The target is an HTH merR-type domain-containing protein from Pseudomonadota.

Target sequence: MRISELAEKTGISPRMLRYYEQQGLIHPLRTQAGYRQYGDKEIWILQSIKMLQQAGLTLNVIRPLMSCITSQTVRFSPCPQVLAKLREEHVKITQTIAKLSQALGILETYLKEAEQFATNDEVVDAQSTFKAS

Starting nanobody, numbered sequentially along the chain: QVQLVESGGGLVQPGGSLRLSCAASGFPLSNYAMSWVRQAPGEGFEWVSSINPFGTTLDGDSAKGRFTTSRDDAKNTLYLQMSNLQPEDTGVYYCATSSLPFFPGVFSSWGQGTQVTVSS

Here is the predicted structure of the unmutated complex.
């Protein structure tokens, strides 16, 4: 298939697809006329990269892992490099969750106080002395 | 609990066809890379084919042109349609899932297998 069909199937713009090729993430074959020829292997690789990015891995992290990511050898565990990077990302996400949980707690306190002020905002005009007899 | 149960194997003559099924429970199989792997007696595992969450398939050299992998998300079932079977295709066929849903060659869970025997 050609680059426009690949872009449609993967949801990745042709500009990004050429960038991925420049970065060594895909290696399409060429026709005799020189056009790039993409197949199911390229779709699979791009979809895998997309899913890894959704898990928080950047392309700089993914690029050195490409041999592990594209391996078709039967294995019972990922290669150590992939496992190490997933562990690092897990730590980062866990730390971010802790920070966001703390921020949420602070915000909830501000909202509770602000809502109490909104319900308790009464004007004390009942103490006016204009009807003192 | 994760469970994979293969079925549909049997004895078939050379040139014949079989459809293998893999019923998954405990997880939605469409969220994972799912694979068919086979093993002849006394040999190592051979990757046959895979399908990823997007529905894209990859076939190993032995499967190209003869086997088709598909899935039915509503039934949570993976299929392998095999045609033009030869004695070399004899073995136990397993369905397997990856501990990482993006990697076709890494498996963490698999079933007990179903026997396929091709002989005259």
């Amino acid at each position: 298939m050609r680059i426009s069909e690949l872009a449609e199937k993967t949801g990745i713009s042709p500009r990004m697809l050429r960038y991925y090729e420049q970065q060594g993430l895909i290696h399409p074959l060429r026709t005799q006329a020189g056009y790039r020829q993409y197949g199911d292997k390229e779709i699979w690789i791009l979809q895998s990269i997309k899913m890894l990015q959704q898990a928080g891995l950047t392309l700089n992290v993914i690029r050195p892992l490409m041999s592990c990511i594209t391996s078709q050898t039967v294995r019972f565990s990922p290669c150590p490099q992939v496992l190490a990077k997933l562990r690092e990302e897990h730590v980062k996400i866990t730390q971010t969750i802790a920070k966001l949980s703390q921020a949420l707690g602070i915000l909830e306190t501000y909202l509770k106080e602000a809502e109490q002020f909104a319900t308790n905002d009464e004007v004390v005009d009942a103490q006016s002395t204009f009807k003192a007899s | 609990q994760v469970q994979l149960v293969e079925s549909g194997g049997g004895l078939v003559q050379p040139g014949g066809s079989l459809r293998l099924s893999c019923a998954a429970s405990g997880f939605p199989l469409s969220n994972y890379a799912m694979s068919w792997v086979r093993q002849a007696p006394g040999e190592g595992f051979e990757w046959v084919s895979s399908i990823n969450p997007f529905g894209t398939t990859l076939d190993g050299d032995s499967a190209k042109g003869r086997f088709t992998t598909s899935r039915d998300d509503a039934k949570n079932t993976l299929y392998l349609q095999m045609s033009n079977l030869q004695p070399e295709d004899t073995g136990v066929y397993y369905c397997a899932t990856s501990s990482l849903p993006f990697f076709p060659g890494v498996f963490s869970s698999w079933g007990q297998g179903t026997q396929v025997t091709v002989s005259s």

All structures and binding changes here are computed predictions, not laboratory measurements.

Q: What happens when the binder's CDR3 changes from F to M at position 103?

A: The result is a predicted gain, and this candidate becomes the incumbent. F103 rests against the target's I69 and V82, and M103 keeps both while adding C68. A flexible, unbranched side chain may fit this hydrophobic patch more closely than a rigid ring.

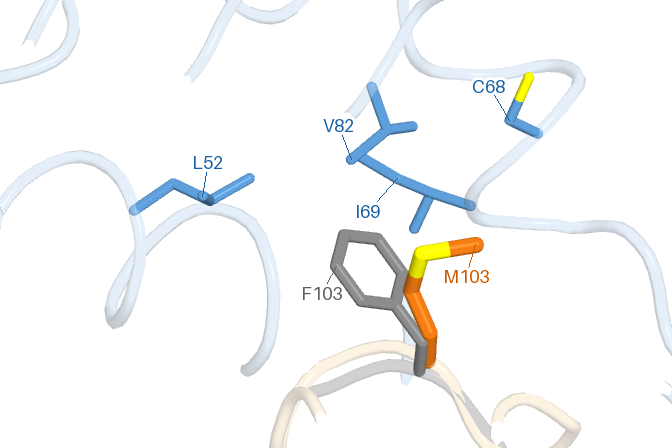
F to M at position 103 beside target L52, C68, I69 and V82, with the old side chain gray, the new one orange and the target blue. The close-ups each come from a single predicted structure, whose polar contacts are dashed; only those that persist from model to model count as bonds in the text.

Q: How does D to K at position 59 in CDR2 fare alongside V to A at position 106 in CDR3?

A: The pair brings a predicted gain and is carried forward. D59 only grazes the target's Q72, and K59 has no lasting contact. V106 lies against target R75, S77 and P78, whereas A106 touches P78 and forms a backbone hydrogen bond with R75. The binder's F102 also gains a backbone hydrogen bond to target W44, though some packing is lost elsewhere. A smaller side chain may let the backbones approach, but neither edit can be credited alone.

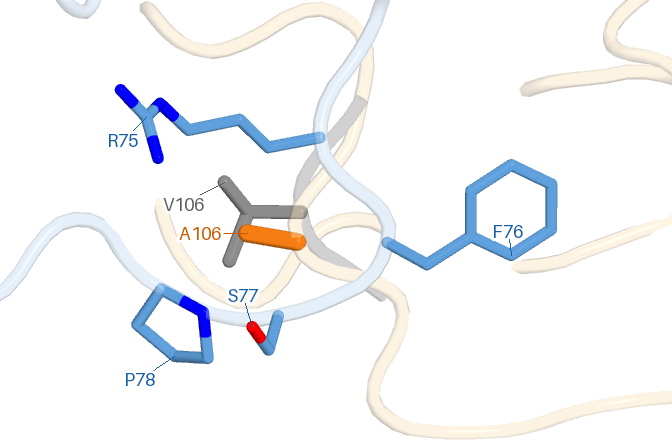
V to A at position 106, with target R75, F76, S77 and P78.

Q: What about three CDR3 edits, S to W at position 99, L to N at position 100 and G to K at position 105?

A: They give a predicted loss, so the incumbent stays. W99 reaches the target's S77 and P78, and K105 hydrogen-bonds to its Q72, where the old residues made little contact. However, N100 gives up the leucine's packing on target L86, and the bond from binder F102 to target W44 disappears. The new contacts may not repay these losses.

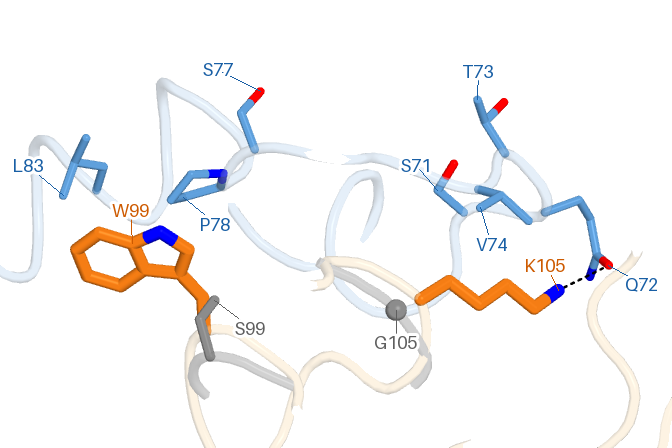
G to K at position 105 and S to W at position 99, near target Q72, S77 and P78.

Q: What does N to G at position 52 do in CDR2?

A: It causes a large predicted loss. N52 leans on the target's W44 and hydrogen-bonds to Q47 on the same helix. Glycine hardly reaches W44 and has no side chain to make the bond. The asparagine may also help shape CDR2.

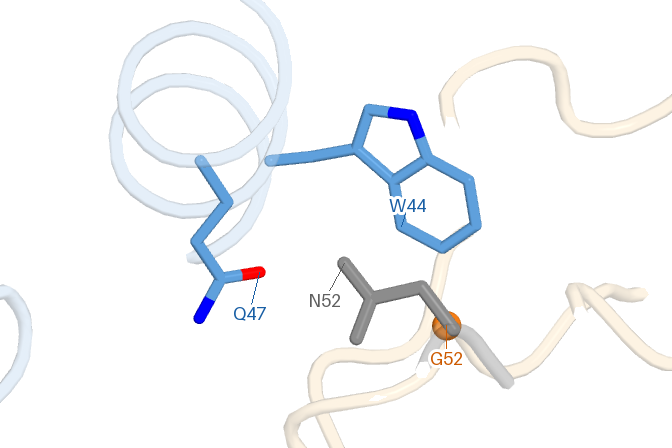
N to G at position 52, with target W44 and Q47.

Q: How about S to P at position 50 in CDR2, with L to F at position 100 and G to F at position 105 in CDR3?

A: This candidate shows a predicted loss. P50 touches the target's W44 as serine did, F100 adds target P78 to its L86 contact, and F105 reaches target Q72. Meanwhile, binder M103 leaves target I69, and binder F102 loses its bond to W44. Proline and the replacement of glycine both restrict the backbone, which could disturb the fit.

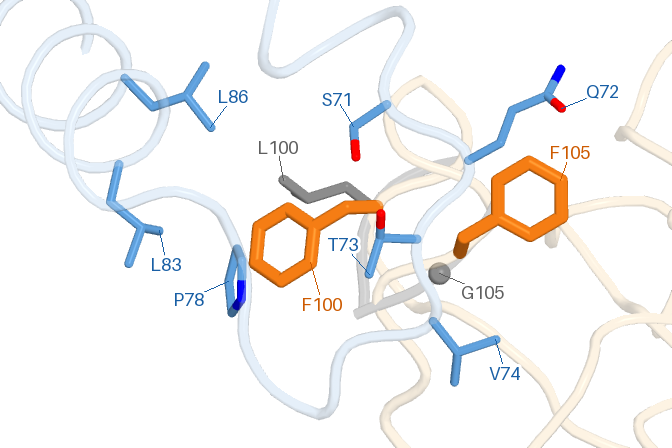
G to F at position 105 and L to F at position 100, near target Q72, P78 and L86.

Q: And L to F at position 100 by itself?

A: Predicted binding is essentially unchanged, and the incumbent keeps its leucine. The ring retains the target's L86 and adds P78 and V82, so wider contact need not mean improvement. The previous loss probably involves the edits at binder position 50 or 105.

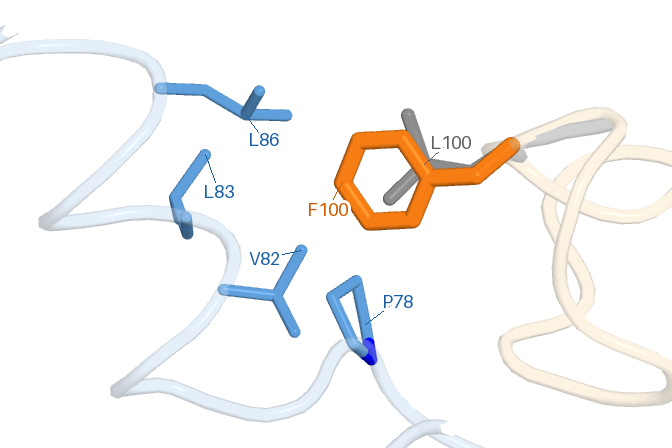
L to F at position 100, with target P78, V82, L83 and L86.

Q: What comes of P to F at position 104 and F to Y at position 107, both in CDR3?

A: The prediction is a draw, so neither is adopted here. P104 touches the target's W44 and V74. F104 keeps W44, reaches T70, S71 and Q72, and makes a backbone hydrogen bond with target I69. Y107 stays on target V74 but leaves F76, shifting its backbone bond to R75. Binder F102 loses its bond to W44, and these exchanges may cancel out.

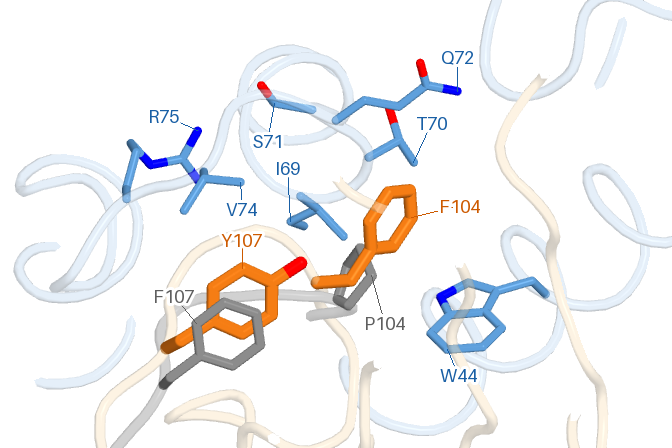
P to F at position 104 and F to Y at position 107, with target W44, I69 to Q72, V74 and R75.

Q: What follows from S to N at position 50, A to W at position 106 and F to M at position 107?

A: A predicted loss follows. N50 trades packing on the target's W44 for a hydrogen bond to it, and W106 spreads along target R75 to P78. M107 has a backbone bond to R75 but lacks the old ring's packing on target V74 and F76. Losing that hydrophobic cover is one plausible cause among the three edits.

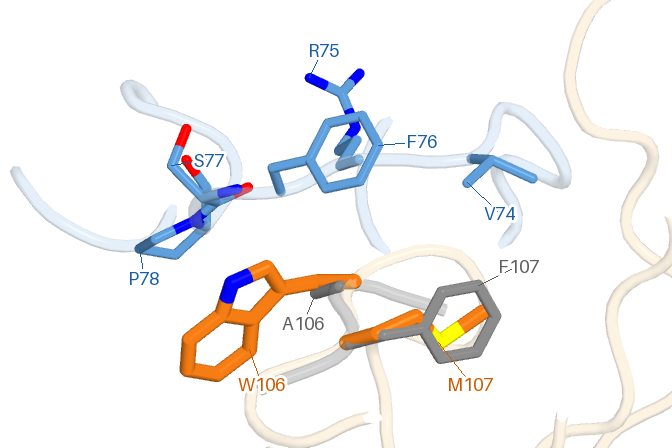
A to W at position 106 and F to M at position 107, along target V74 to P78.

Q: What is the effect of T to W at position 56 in CDR2?

A: The predicted loss is large. T56 sits against the target's I43 and W44 and hydrogen-bonds to Q47. Tryptophan touches target K9, I43 and Q47 but forfeits both the bond and W44. This spot appears to suit a compact polar side chain.

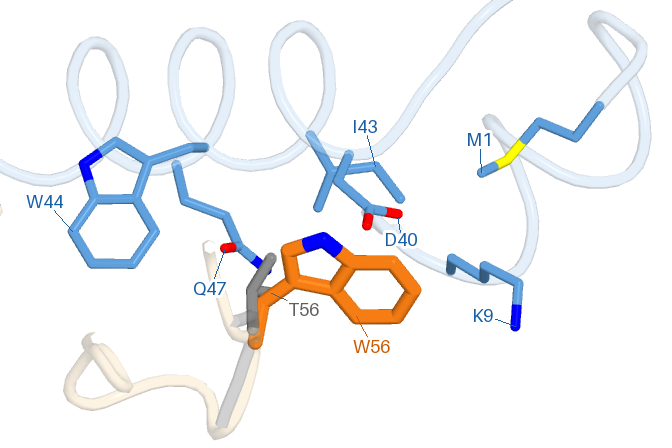
T to W at position 56, with target K9, I43, W44 and Q47.

Q: How does S to T at position 50 compare?

A: It comes out about level in predicted binding and is not kept. Both residues touch the target's W44, so the extra methyl group seems tolerated. Some contacts elsewhere lapse, including binder L58 on target K41, without a clear cost.

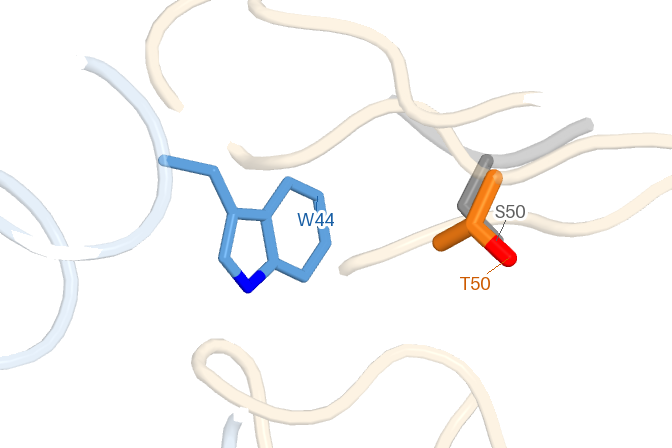
S to T at position 50, beside target W44.

Q: What about N to S at position 52 together with A to N at position 106?

A: Together they produce a large predicted loss. S52 preserves both the packing on the target's W44 and the bond to Q47. N106 keeps the alanine's contacts with target R75 and P78 and adds S77. The contacts do not explain this result, and either edit could be responsible.

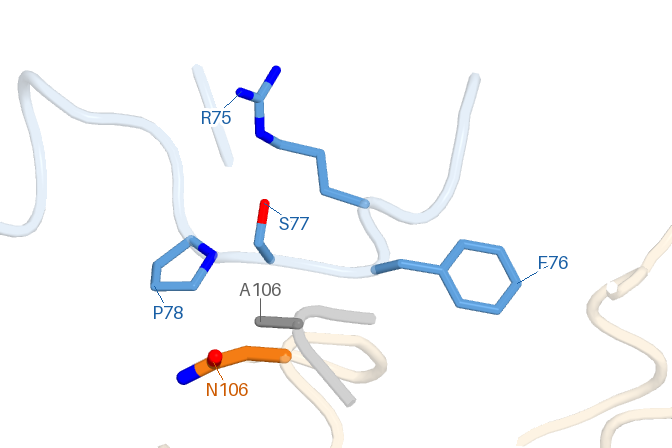
A to N at position 106, with target R75 to P78.

Q: What does F to Y at position 102 do in CDR3?

A: It leads to a large predicted loss. F102 nestles among the target's S48, L52, I69 and V82. Y102 keeps the backbone bonds to target W44 and S48, but its ring lies against S48 and M51, away from L52, I69 and V82. The likely reason is that this hydrophobic pocket has no good place for a hydroxyl group.

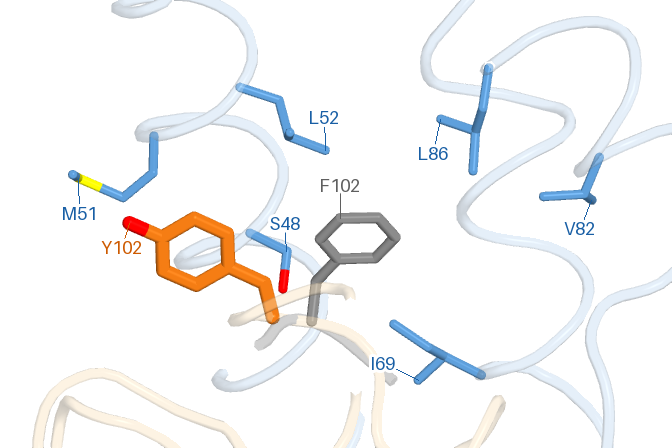
F to Y at position 102, with target S48, M51, L52, I69, V82 and L86.

Q: How do M to H at position 103 and P to F at position 104 fare?

A: A large predicted loss results. H103 only brushes the target's C68 and I69, where methionine packed, and F104 touches I69 instead of the proline's W44 and V74. Binder F102 also slips off target V82. Since F104 was tolerated in an earlier pairing, the more polar histidine is the likelier cause.

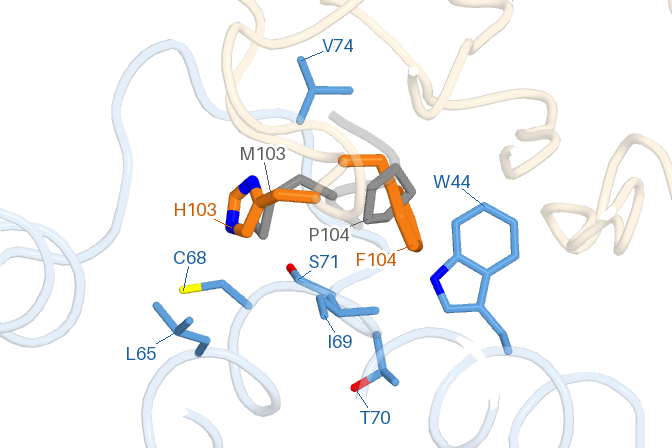
P to F at position 104 and M to H at position 103, near target W44, C68, I69 and V74.

Q: What if S to G at position 99 joins P to F at position 104 and F to Y at position 107?

A: The three make a predicted gain, giving a new incumbent. F104 covers the target's W44, T70 and Q72, while Y107 rests on V74 and moves its backbone bond from target F76 to R75. S99 scarcely met target P78, and G99 has no stable contact. The other two edits were neutral without it, so glycine tips the balance in this setting, perhaps by letting CDR3 bend around the new rings.

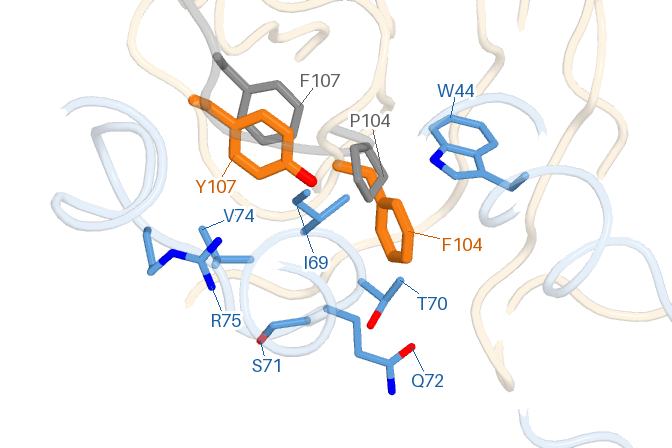
P to F at position 104 and F to Y at position 107, with target W44, T70, Q72, V74 and R75.

Q: What comes of L to S at position 58 in CDR2, with P to S at position 101 and Y to M at position 107 in CDR3?

A: There is a large predicted loss, with no reliable placement on the target. In the incumbent, L58 lies on target D40, K41 and W44, P101 on M51, and Y107 on V74. Changing all three may remove too much packing, though their shares cannot be separated.

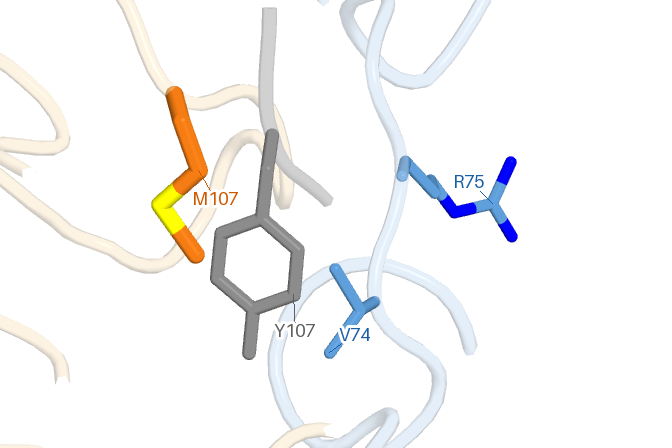
Y to M at position 107, with target V74 and R75.

Q: How about N to L at position 52 and S to K at position 108 in CDR3?

A: The pair suffers a large predicted loss, and its binding position is uncertain. Leucine is close to asparagine in size but cannot make its side-chain bond to the target's Q47. S108 only skims target F76, which makes position 52 the stronger suspect, although lysine may contribute.

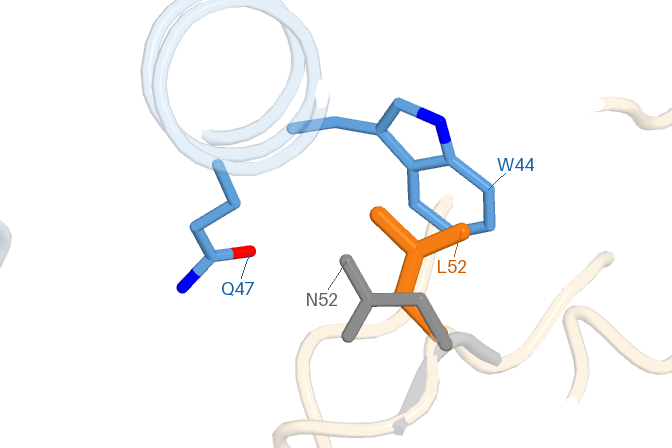
N to L at position 52, laid onto the earlier design's pose beside target W44 and Q47.

Q: And N to Y at position 52?

A: This too is a large predicted loss, with no trustworthy arrangement of the complex. The ring is probably too bulky for the asparagine's place beside target W44 and Q47. Every candidate replacing N52 fares poorly, suggesting that both its size and its bonding geometry matter.

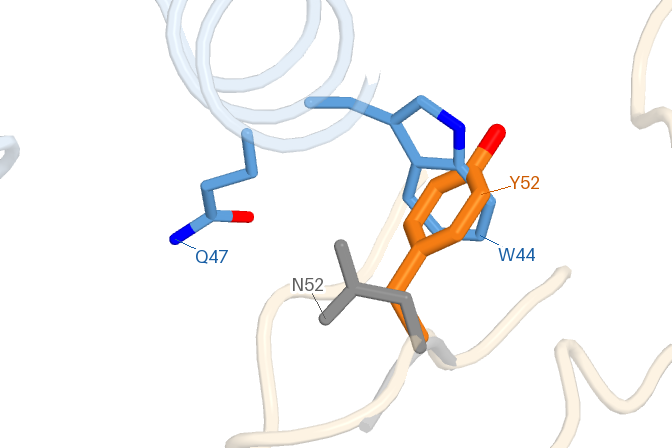
N to Y at position 52, laid onto the earlier design's pose beside target W44 and Q47.

The best design overall is the incumbent carrying K59, G99, M103, F104, A106 and Y107. It shows a large predicted gain over the start, with a confidently modelled interface.

Final sequence: QVQLVESGGGLVQPGGSLRLSCAASGFPLSNYAMSWVRQAPGEGFEWVSSINPFGTTLKGDSAKGRFTTSRDDAKNTLYLQMSNLQPEDTGVYYCATSGLPFMFGAYSSWGQGTQVTVSS

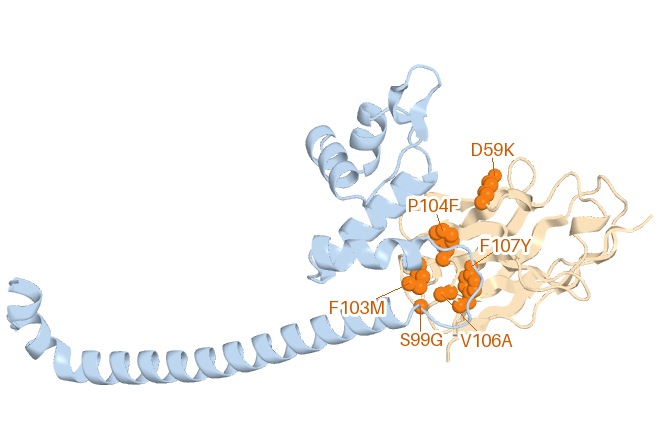
The whole final complex, with the target pale blue, the binder pale orange and side chains that differ from the start as orange spheres.

Against the target helix bearing W44 and Q47, the predictions favor compact polar residues: binder N52 and T56 bonding to Q47, and serine or threonine at position 50. Binder L58 and F104 add hydrophobic cover on W44. In the pocket lined by target L52, I69 and V82, they favor phenylalanine at binder position 102 with methionine beside it at 103.

Along the target's loop, the favored designs pair CDR3 backbone with R75 and place an aromatic residue at binder position 107 on V74, with framework F45 and W110 covering target V74 and F76. Alanine at 106 and glycine at 99 each help as part of a combination. The predictions argue against replacing binder N52, adding bulk at 56, or bringing polar groups to 102 and probably 103, and they do not reward a larger side chain simply for touching more of the target.